Client: The target is a MoaD/ThiS family protein from a Candidatus Lokiarchaeota archaeon.

Target sequence: MNIHTDPINSIRRLDMPKVRMKLLNMFRIDLGKKEVEYEGETMRDIISQFVEEHKDKIKPKLLDDGLLREENIILLNGRDIKYLDEYDTKVKEGDEIHLSIALGGG

Starting minibinder: SEEERARRRRRRQREKLIEEIDDYIEDPEYKEKVRKLARRAFRIARKFSEEDRQVIYVLLKSLVRAAKYMSEEEKEQALKIIEEVIEEQ

Predicted complex (target, then binder):
Amino acid sequence: MNIHTDPINSIRRLDMPKVRMKLLNMFRIDLGKKEVEYEGETMRDIISQFVEEHKDKIKPKLLDDGLLREENIILLNGRDIKYLDEYDTKVKEGDEIHLSIALGGG
Amino acid sequence: SEEERARRRRRRQREKLIEEIDDYIEDPEYKEKVRKLARRAFRIARKFSEEDRQVIYVLLKSLVRAAKYMSEEEKEQALKIIEEVIEEQ
């Protein structure tokens, strides 16, 4: 085992799916980025990392307890997670997520 | 068949989106810009996978519903973002 690498971090990264998140609409505008990348097993893992990293640039009204409010649109490979298991939805290596705002009414 | 059901769903989605443009966007100039972009996007998306078509539909729908909360600069940037996404597909 290589002493200079953190074996736990290395094993964790090798075992965890890597997904791309494409930012759409206000998220792309506010963050100034087209795409970000994270590793995790569930949508919760991915979105919580996204929020933690970028919370200073995300409008507070879009946030809910370290995640995004359900009014936002989160697509996994073109499917809205509202029709899957929402934040418990499992992700796979190479999955593509699209994130967009869909706030309606006041 | 599944293919026929998918075509009917896509037609209903396009029809609903056009109705929503008229309902949710009051400014006539911006309304026309969004209509033109939607027509172009649907035409180009015929070449896309079903997954990519759904991304385009959701992107347009979310713009239409969010437009009244956007500044003039944000509205223009949102149109550009949709064009970029079409090119990325």

Consultant: All the structures and binding outcomes we discuss are computed predictions, not measurements.

Client: The binder's Ala78 grazes the target's Ile29. How does Ala78 to Ser look for binding?

Consultant: Unremarkable, with predicted binding about the same. Serine finds no lasting partner, and the binder's Tyr69 loses contact with the target's Gly105. The starting design remains the current lead.

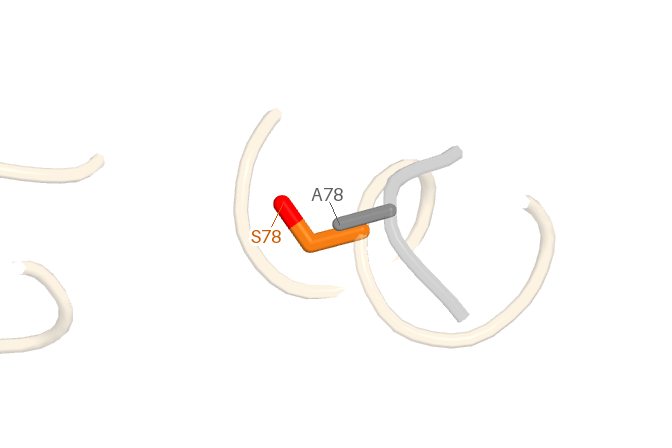
Ala78 to Ser, with no target residue near enough to draw; close-ups show the old side chain in gray, the new in orange and target residues in blue. Throughout, dashed lines are the polar contacts of just the one model drawn; a bond that most other predictions lack is treated as absent in the text.

Client: Val55 rests on the target's His98, and Leu63 brushes its Asn25. Does Val55 to Ala with Leu63 to Val improve binding?

Consultant: No, it is predicted to bind worse, with no reliable placement on the target. Shrinking both side chains may loosen the packing, but either could be responsible.

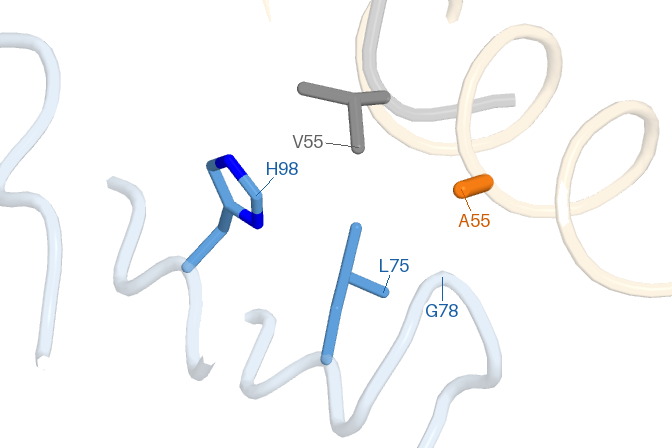
Val55 to Ala, with the target's Leu75, Gly78 and His98.

Client: Gln54 lightly touches the target's Gly78. If we change Gln54 to His, do we lose affinity?

Consultant: Yes, predicted affinity falls, and the binding position becomes uncertain. A rigid ring may fit poorly beside that loop, though so light a contact explains little.

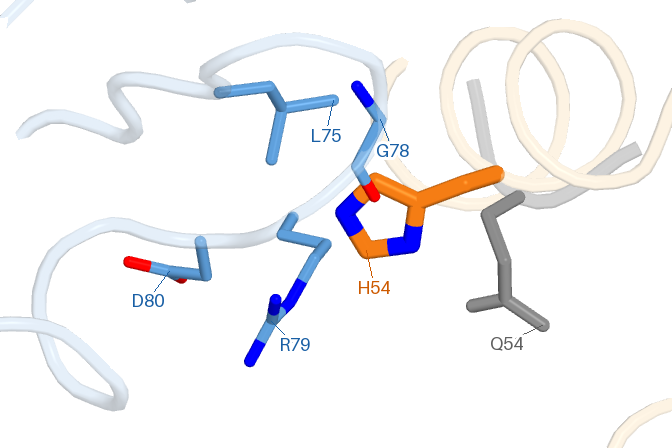
Gln54 to His, overlaid on the earlier pose, with the target's Leu75, Gly78, Arg79 and Asp80.

Client: Ser62 hydrogen-bonds to the target's Asn25 and Ser100, while Val85 skims its Leu24 and Arg28. How does Ser62 to Asn plus Val85 to Ser look?

Consultant: Poor; modelled binding deteriorates, and no convincing complex forms. Asparagine may be too long for serine's hydrogen bonds, or losing the hydrophobic valine may matter.

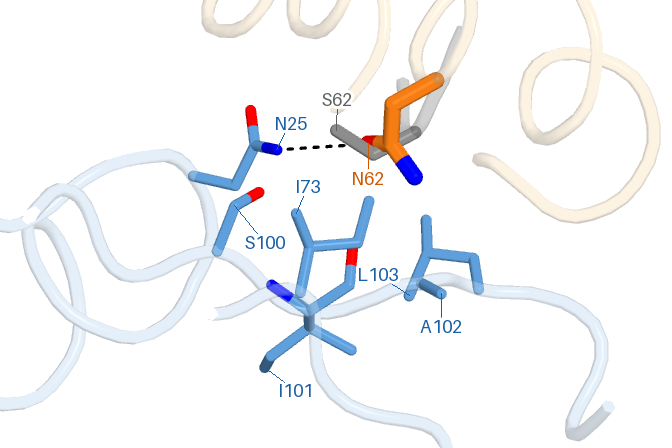
Ser62 to Asn, with the target's Asn25, Ile73, Ser100 and neighbors.

Client: Leu59 packs against the target's Leu24. Does Leu59 to Ala help the binder?

Consultant: Yes, predicted binding goes up, making this the current lead. Alanine only grazes the target's Leu24 and Asn25, while the binder's Val85 now settles onto Leu24 and its Tyr69 lets go of the target's Gly105. Removing bulk probably lets the two binder helices carrying Ala59 and Val85 seat better.

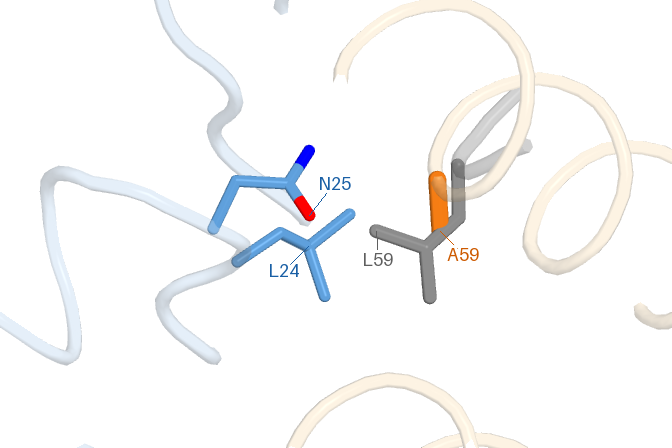
Leu59 to Ala, with the target's Leu24 and Asn25.

Client: In the current lead, Ser62 hydrogen-bonds to the target's Ser100. Does Ser62 to Tyr cost affinity?

Consultant: Yes, predicted affinity falls sharply, with no dependable pose. Tyrosine keeps a hydroxyl but holds it beyond a large ring, which probably cannot fit where serine does.

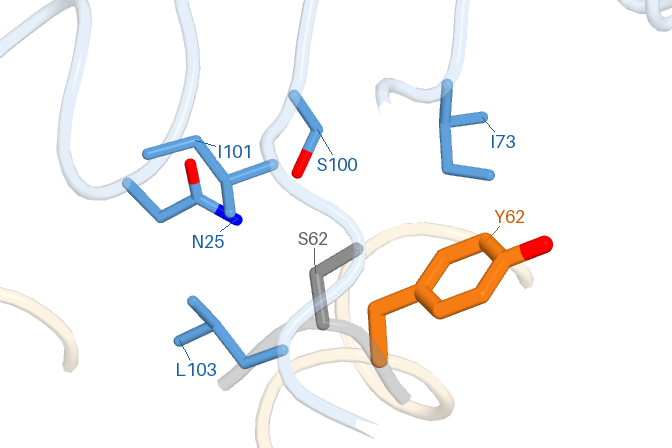
Ser62 to Tyr, with the target's Asn25, Ile73, Ser100, Ile101 and Leu103.

Client: Glu84 forms a salt bridge with the target's Arg28. How does Glu84 to Asp look?

Consultant: Unfavorable; predicted binding weakens. Aspartate has no steady partner, and the binder's Val85 leaves the target's Leu24, although its Ile81 gains contact with the target's Asn25. The charge is unchanged, so the shorter reach is the likely problem.

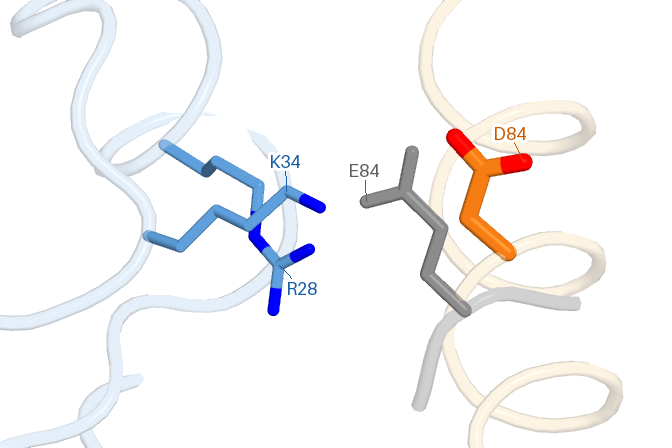
Glu84 to Asp, with the target's Arg28 and Lys34.

Client: Val55 sits against the target's Leu75 and His98, and Ala66 just reaches its Ile101. Does Val55 to Ile with Ala66 to Gly bind better?

Consultant: No, it is expected to bind far worse, and its placement is unresolved. Isoleucine could crowd the target's strands, and glycine could destabilize the binder's helix; this mutant cannot separate the two.

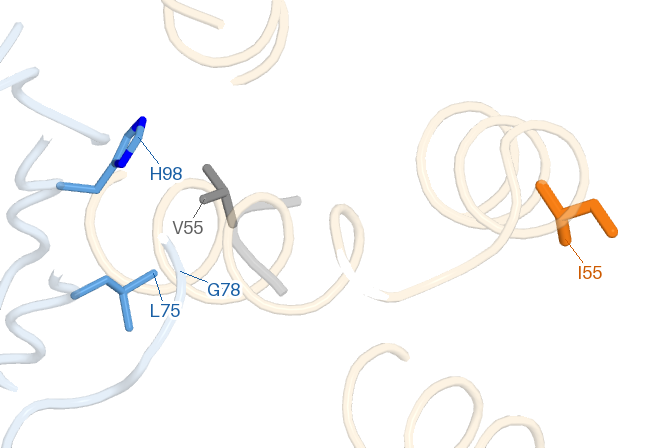
Val55 to Ile, overlaid on the earlier pose, with the target's Leu75, Gly78 and His98.

Client: Glu88 also pairs with the target's Arg28. If we change Glu88 to Arg, do we lose affinity?

Consultant: Yes, computed affinity falls, leaving no trustworthy pose. Reversing the charge presumably turns attraction to Arg28 into repulsion.

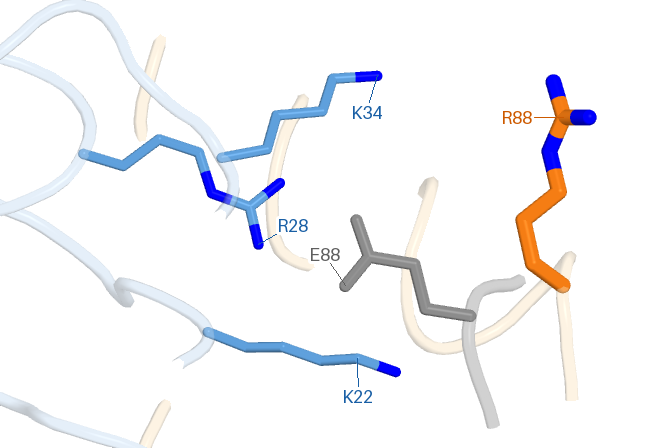
Glu88 to Arg, overlaid on the earlier pose, with the target's Lys22, Arg28 and Lys34.

Client: Val55 contacts the target's Leu75 and His98, and Gln77 lies against its Ile29. How does Val55 to Leu plus Gln77 to Leu look?

Consultant: Very poor; predicted binding deteriorates greatly, and the binder has no clear position. Every Val55 replacement so far has fared worse, suggesting a close fit, but each came with a second mutation that could be to blame.

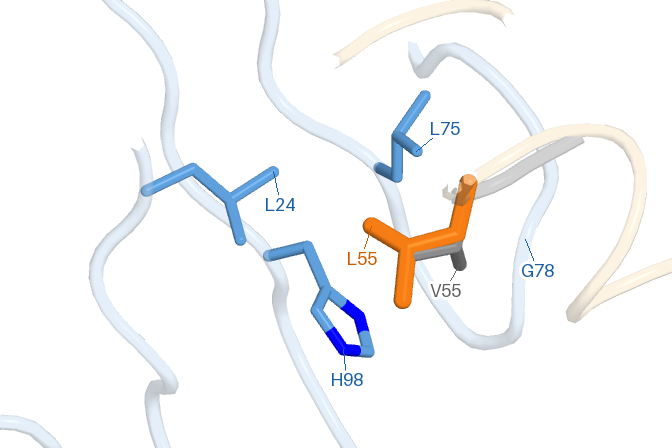
Val55 to Leu, overlaid on the earlier pose, with the target's Leu24, Leu75, Gly78 and His98.

Client: Back at the salt bridge between Glu88 and the target's Arg28, does Glu88 to Trp improve binding?

Consultant: No, predicted binding is much worse, without a credible complex. Tryptophan can stack against arginine, but that apparently does not replace the negative charge, which both Glu88 mutants lack.

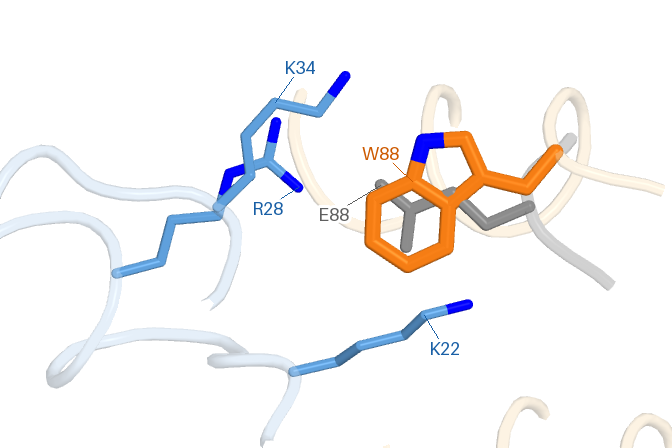
Glu88 to Trp, with the target's Lys22, Arg28 and Lys34.

Client: Glu51 packs against the target's Asn77, and Arg65 against its Leu103. Do we lose affinity with Glu51 to Gln and Arg65 to Glu?

Consultant: No, we gain predicted affinity, and this becomes the current lead. Gln51 keeps the Asn77 contact, Glu65 has no stable partner, and the binder's Ser62 adds a hydrogen bond to the backbone of the target's Ile101. Neutral glutamine may sit more comfortably near the target's acidic Glu96, though this pair alone cannot assign credit.

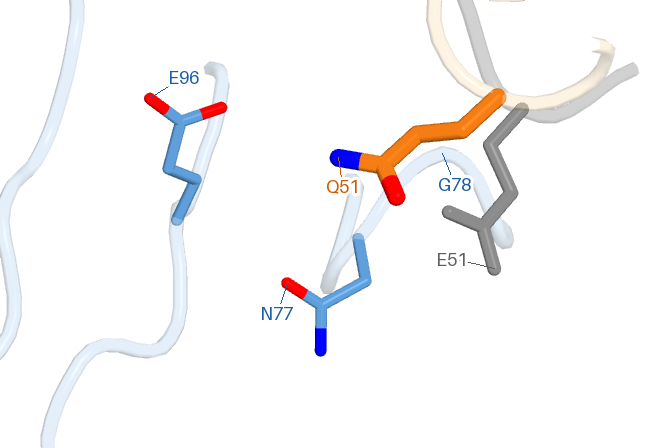
Glu51 to Gln, with the target's Asn77, Gly78 and Glu96.

Client: Ala59 lightly contacts the target's Leu24 and Asn25. How does Ala59 to Thr look?

Consultant: Poor; modelled binding drops steeply. Threonine makes the same light contacts, but the binder's Val85 comes off Leu24. That packing is also missing with leucine at 59, suggesting that a side chain larger than alanine holds the surfaces apart.

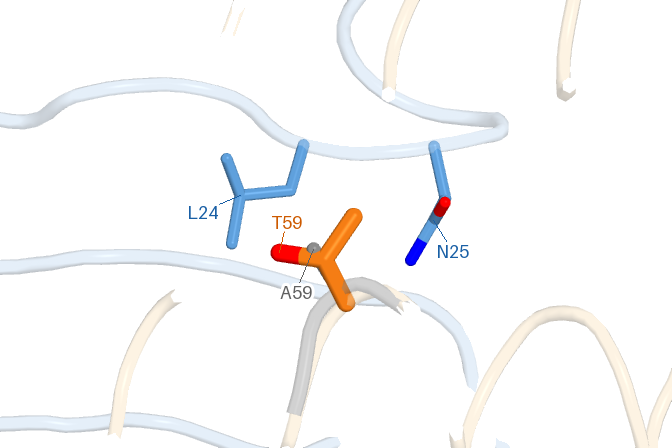
Ala59 to Thr, with the target's Leu24 and Asn25.

Client: Glu84 is still paired with the target's Arg28. Does Glu84 to Leu make it bind better?

Consultant: No, predicted binding is far worse, and no pose is convincing. Leucine cannot form a salt bridge. Together with the aspartate mutant, this suggests the position needs both charge and length.

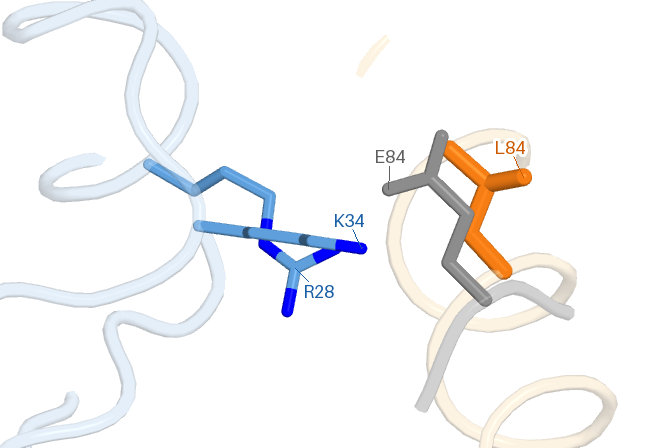
Glu84 to Leu, with the target's Arg28 and Lys34.

Client: Glu65 has no regular contact with the target. If we change Glu65 back to Arg, do we lose affinity?

Consultant: No, the prediction improves, giving a new current lead. Arginine brushes the target's Leu103, perhaps because its longer chain reaches that loop. This design differs from the Leu59 to Ala mutant only by Gln51, so the earlier pair's gain points to Glu51 to Gln.

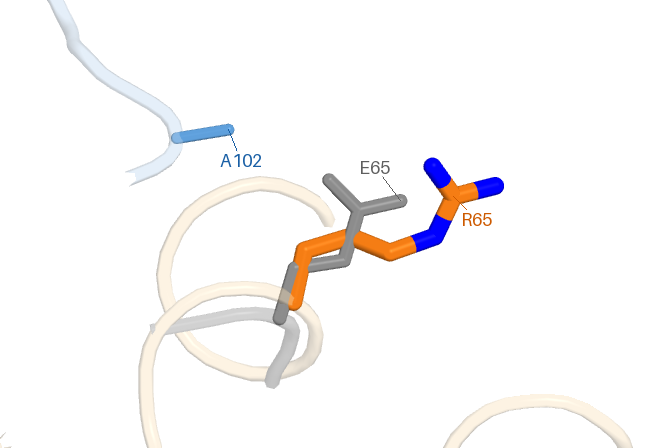
Glu65 to Arg, with the target's Ala102.

Client: Ala66 now makes no lasting target contact. How does Ala66 to Gln look?

Consultant: Very poor; expected binding falls heavily, and the placement is uncertain. No lost alanine contact explains it, but there may be too little room for glutamine beside the target's Leu103.

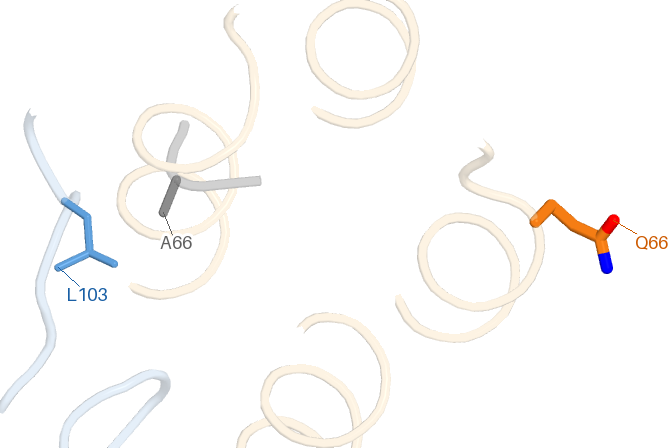
Ala66 to Gln, overlaid on the earlier pose, with the target's Leu103.

Client: Ala59 now hydrogen-bonds to the target's Asn25 through a backbone contact. Does Ala59 to Thr help in this setting?

Consultant: No, it is again predicted to bind much worse. The hydrogen bond survives, but the binder's Val85 once more loses the target's Leu24, supporting the idea that space is tight.

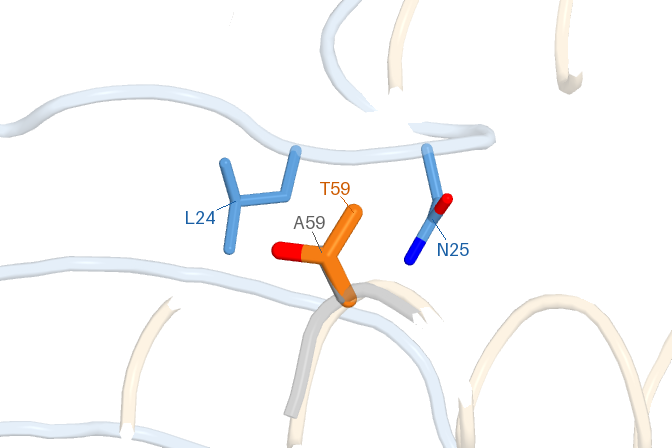
Ala59 to Thr in the updated design, with the target's Leu24 and Asn25.

Client: Lys61 has no steady target partner, and Ala78 grazes the target's Ile29. Do Lys61 to Leu and Ala78 to Asn cost affinity?

Consultant: No, predicted affinity rises, and both are carried forward. Leu61 lightly touches the target's Ile73, while Asn78 packs against and hydrogen-bonds to its Asn25. The binder's Ser62 also engages Asn25 in both ways, and its Gln51 gains packing on the target's Gly78. Asparagine may bridge a gap that serine could not, but neither mutation is tested alone.

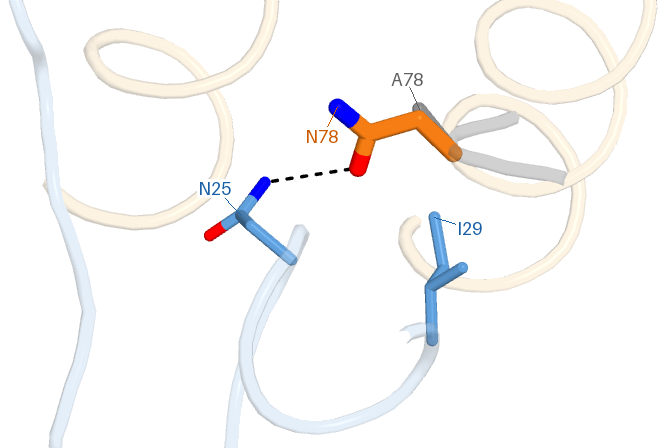
Ala78 to Asn, with the target's Asn25 and Ile29.

Client: Which design comes out best overall?

Consultant: That last mutant, which carries Glu51 to Gln, Leu59 to Ala, Lys61 to Leu and Ala78 to Asn. It is predicted to bind far better than the starting design, with a confidently modelled interface.

Final sequence: SEEERARRRRRRQREKLIEEIDDYIEDPEYKEKVRKLARRAFRIARKFSEQDRQVIYVALLSLVRAAKYMSEEEKEQNLKIIEEVIEEQ

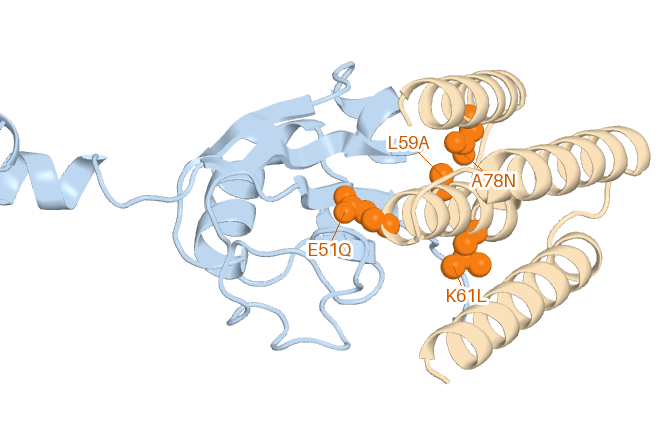
The final complex, with the target in pale blue, the binder in pale orange and side chains that differ from the start as orange spheres.

Client: What does this target want from a binder?

Consultant: The predictions favor two helices fitted closely around the target's Leu24 and Asn25. On one, a small Ala59 appears to leave room for the other's Val85 to reach Leu24. The compact, polar Ser62 hydrogen-bonds to the target's Asn25, Ser100 and Ile101 backbone, and the binder's Asn78 joins in at Asn25.

Hydrophobic packing surrounds that center. The binder's Val55 and Val58 cover the target's His98, Ile73 and Leu75, its Tyr69 meets Leu103, its Met70 meets Met26, and its Ile81 meets Ile29, though none of these is tested alone.

At the edges, the predictions favor glutamates at binder positions 84 and 88, both reaching the target's Arg28. They also favor neutral glutamine at 51, which ends up hydrogen-bonded to the target's Glu96, and arginine over glutamate at 65. They disfavor added bulk at binder positions 59, 62 and 66, histidine at 54, shortening Glu84, and removing either negative charge facing the target's Arg28.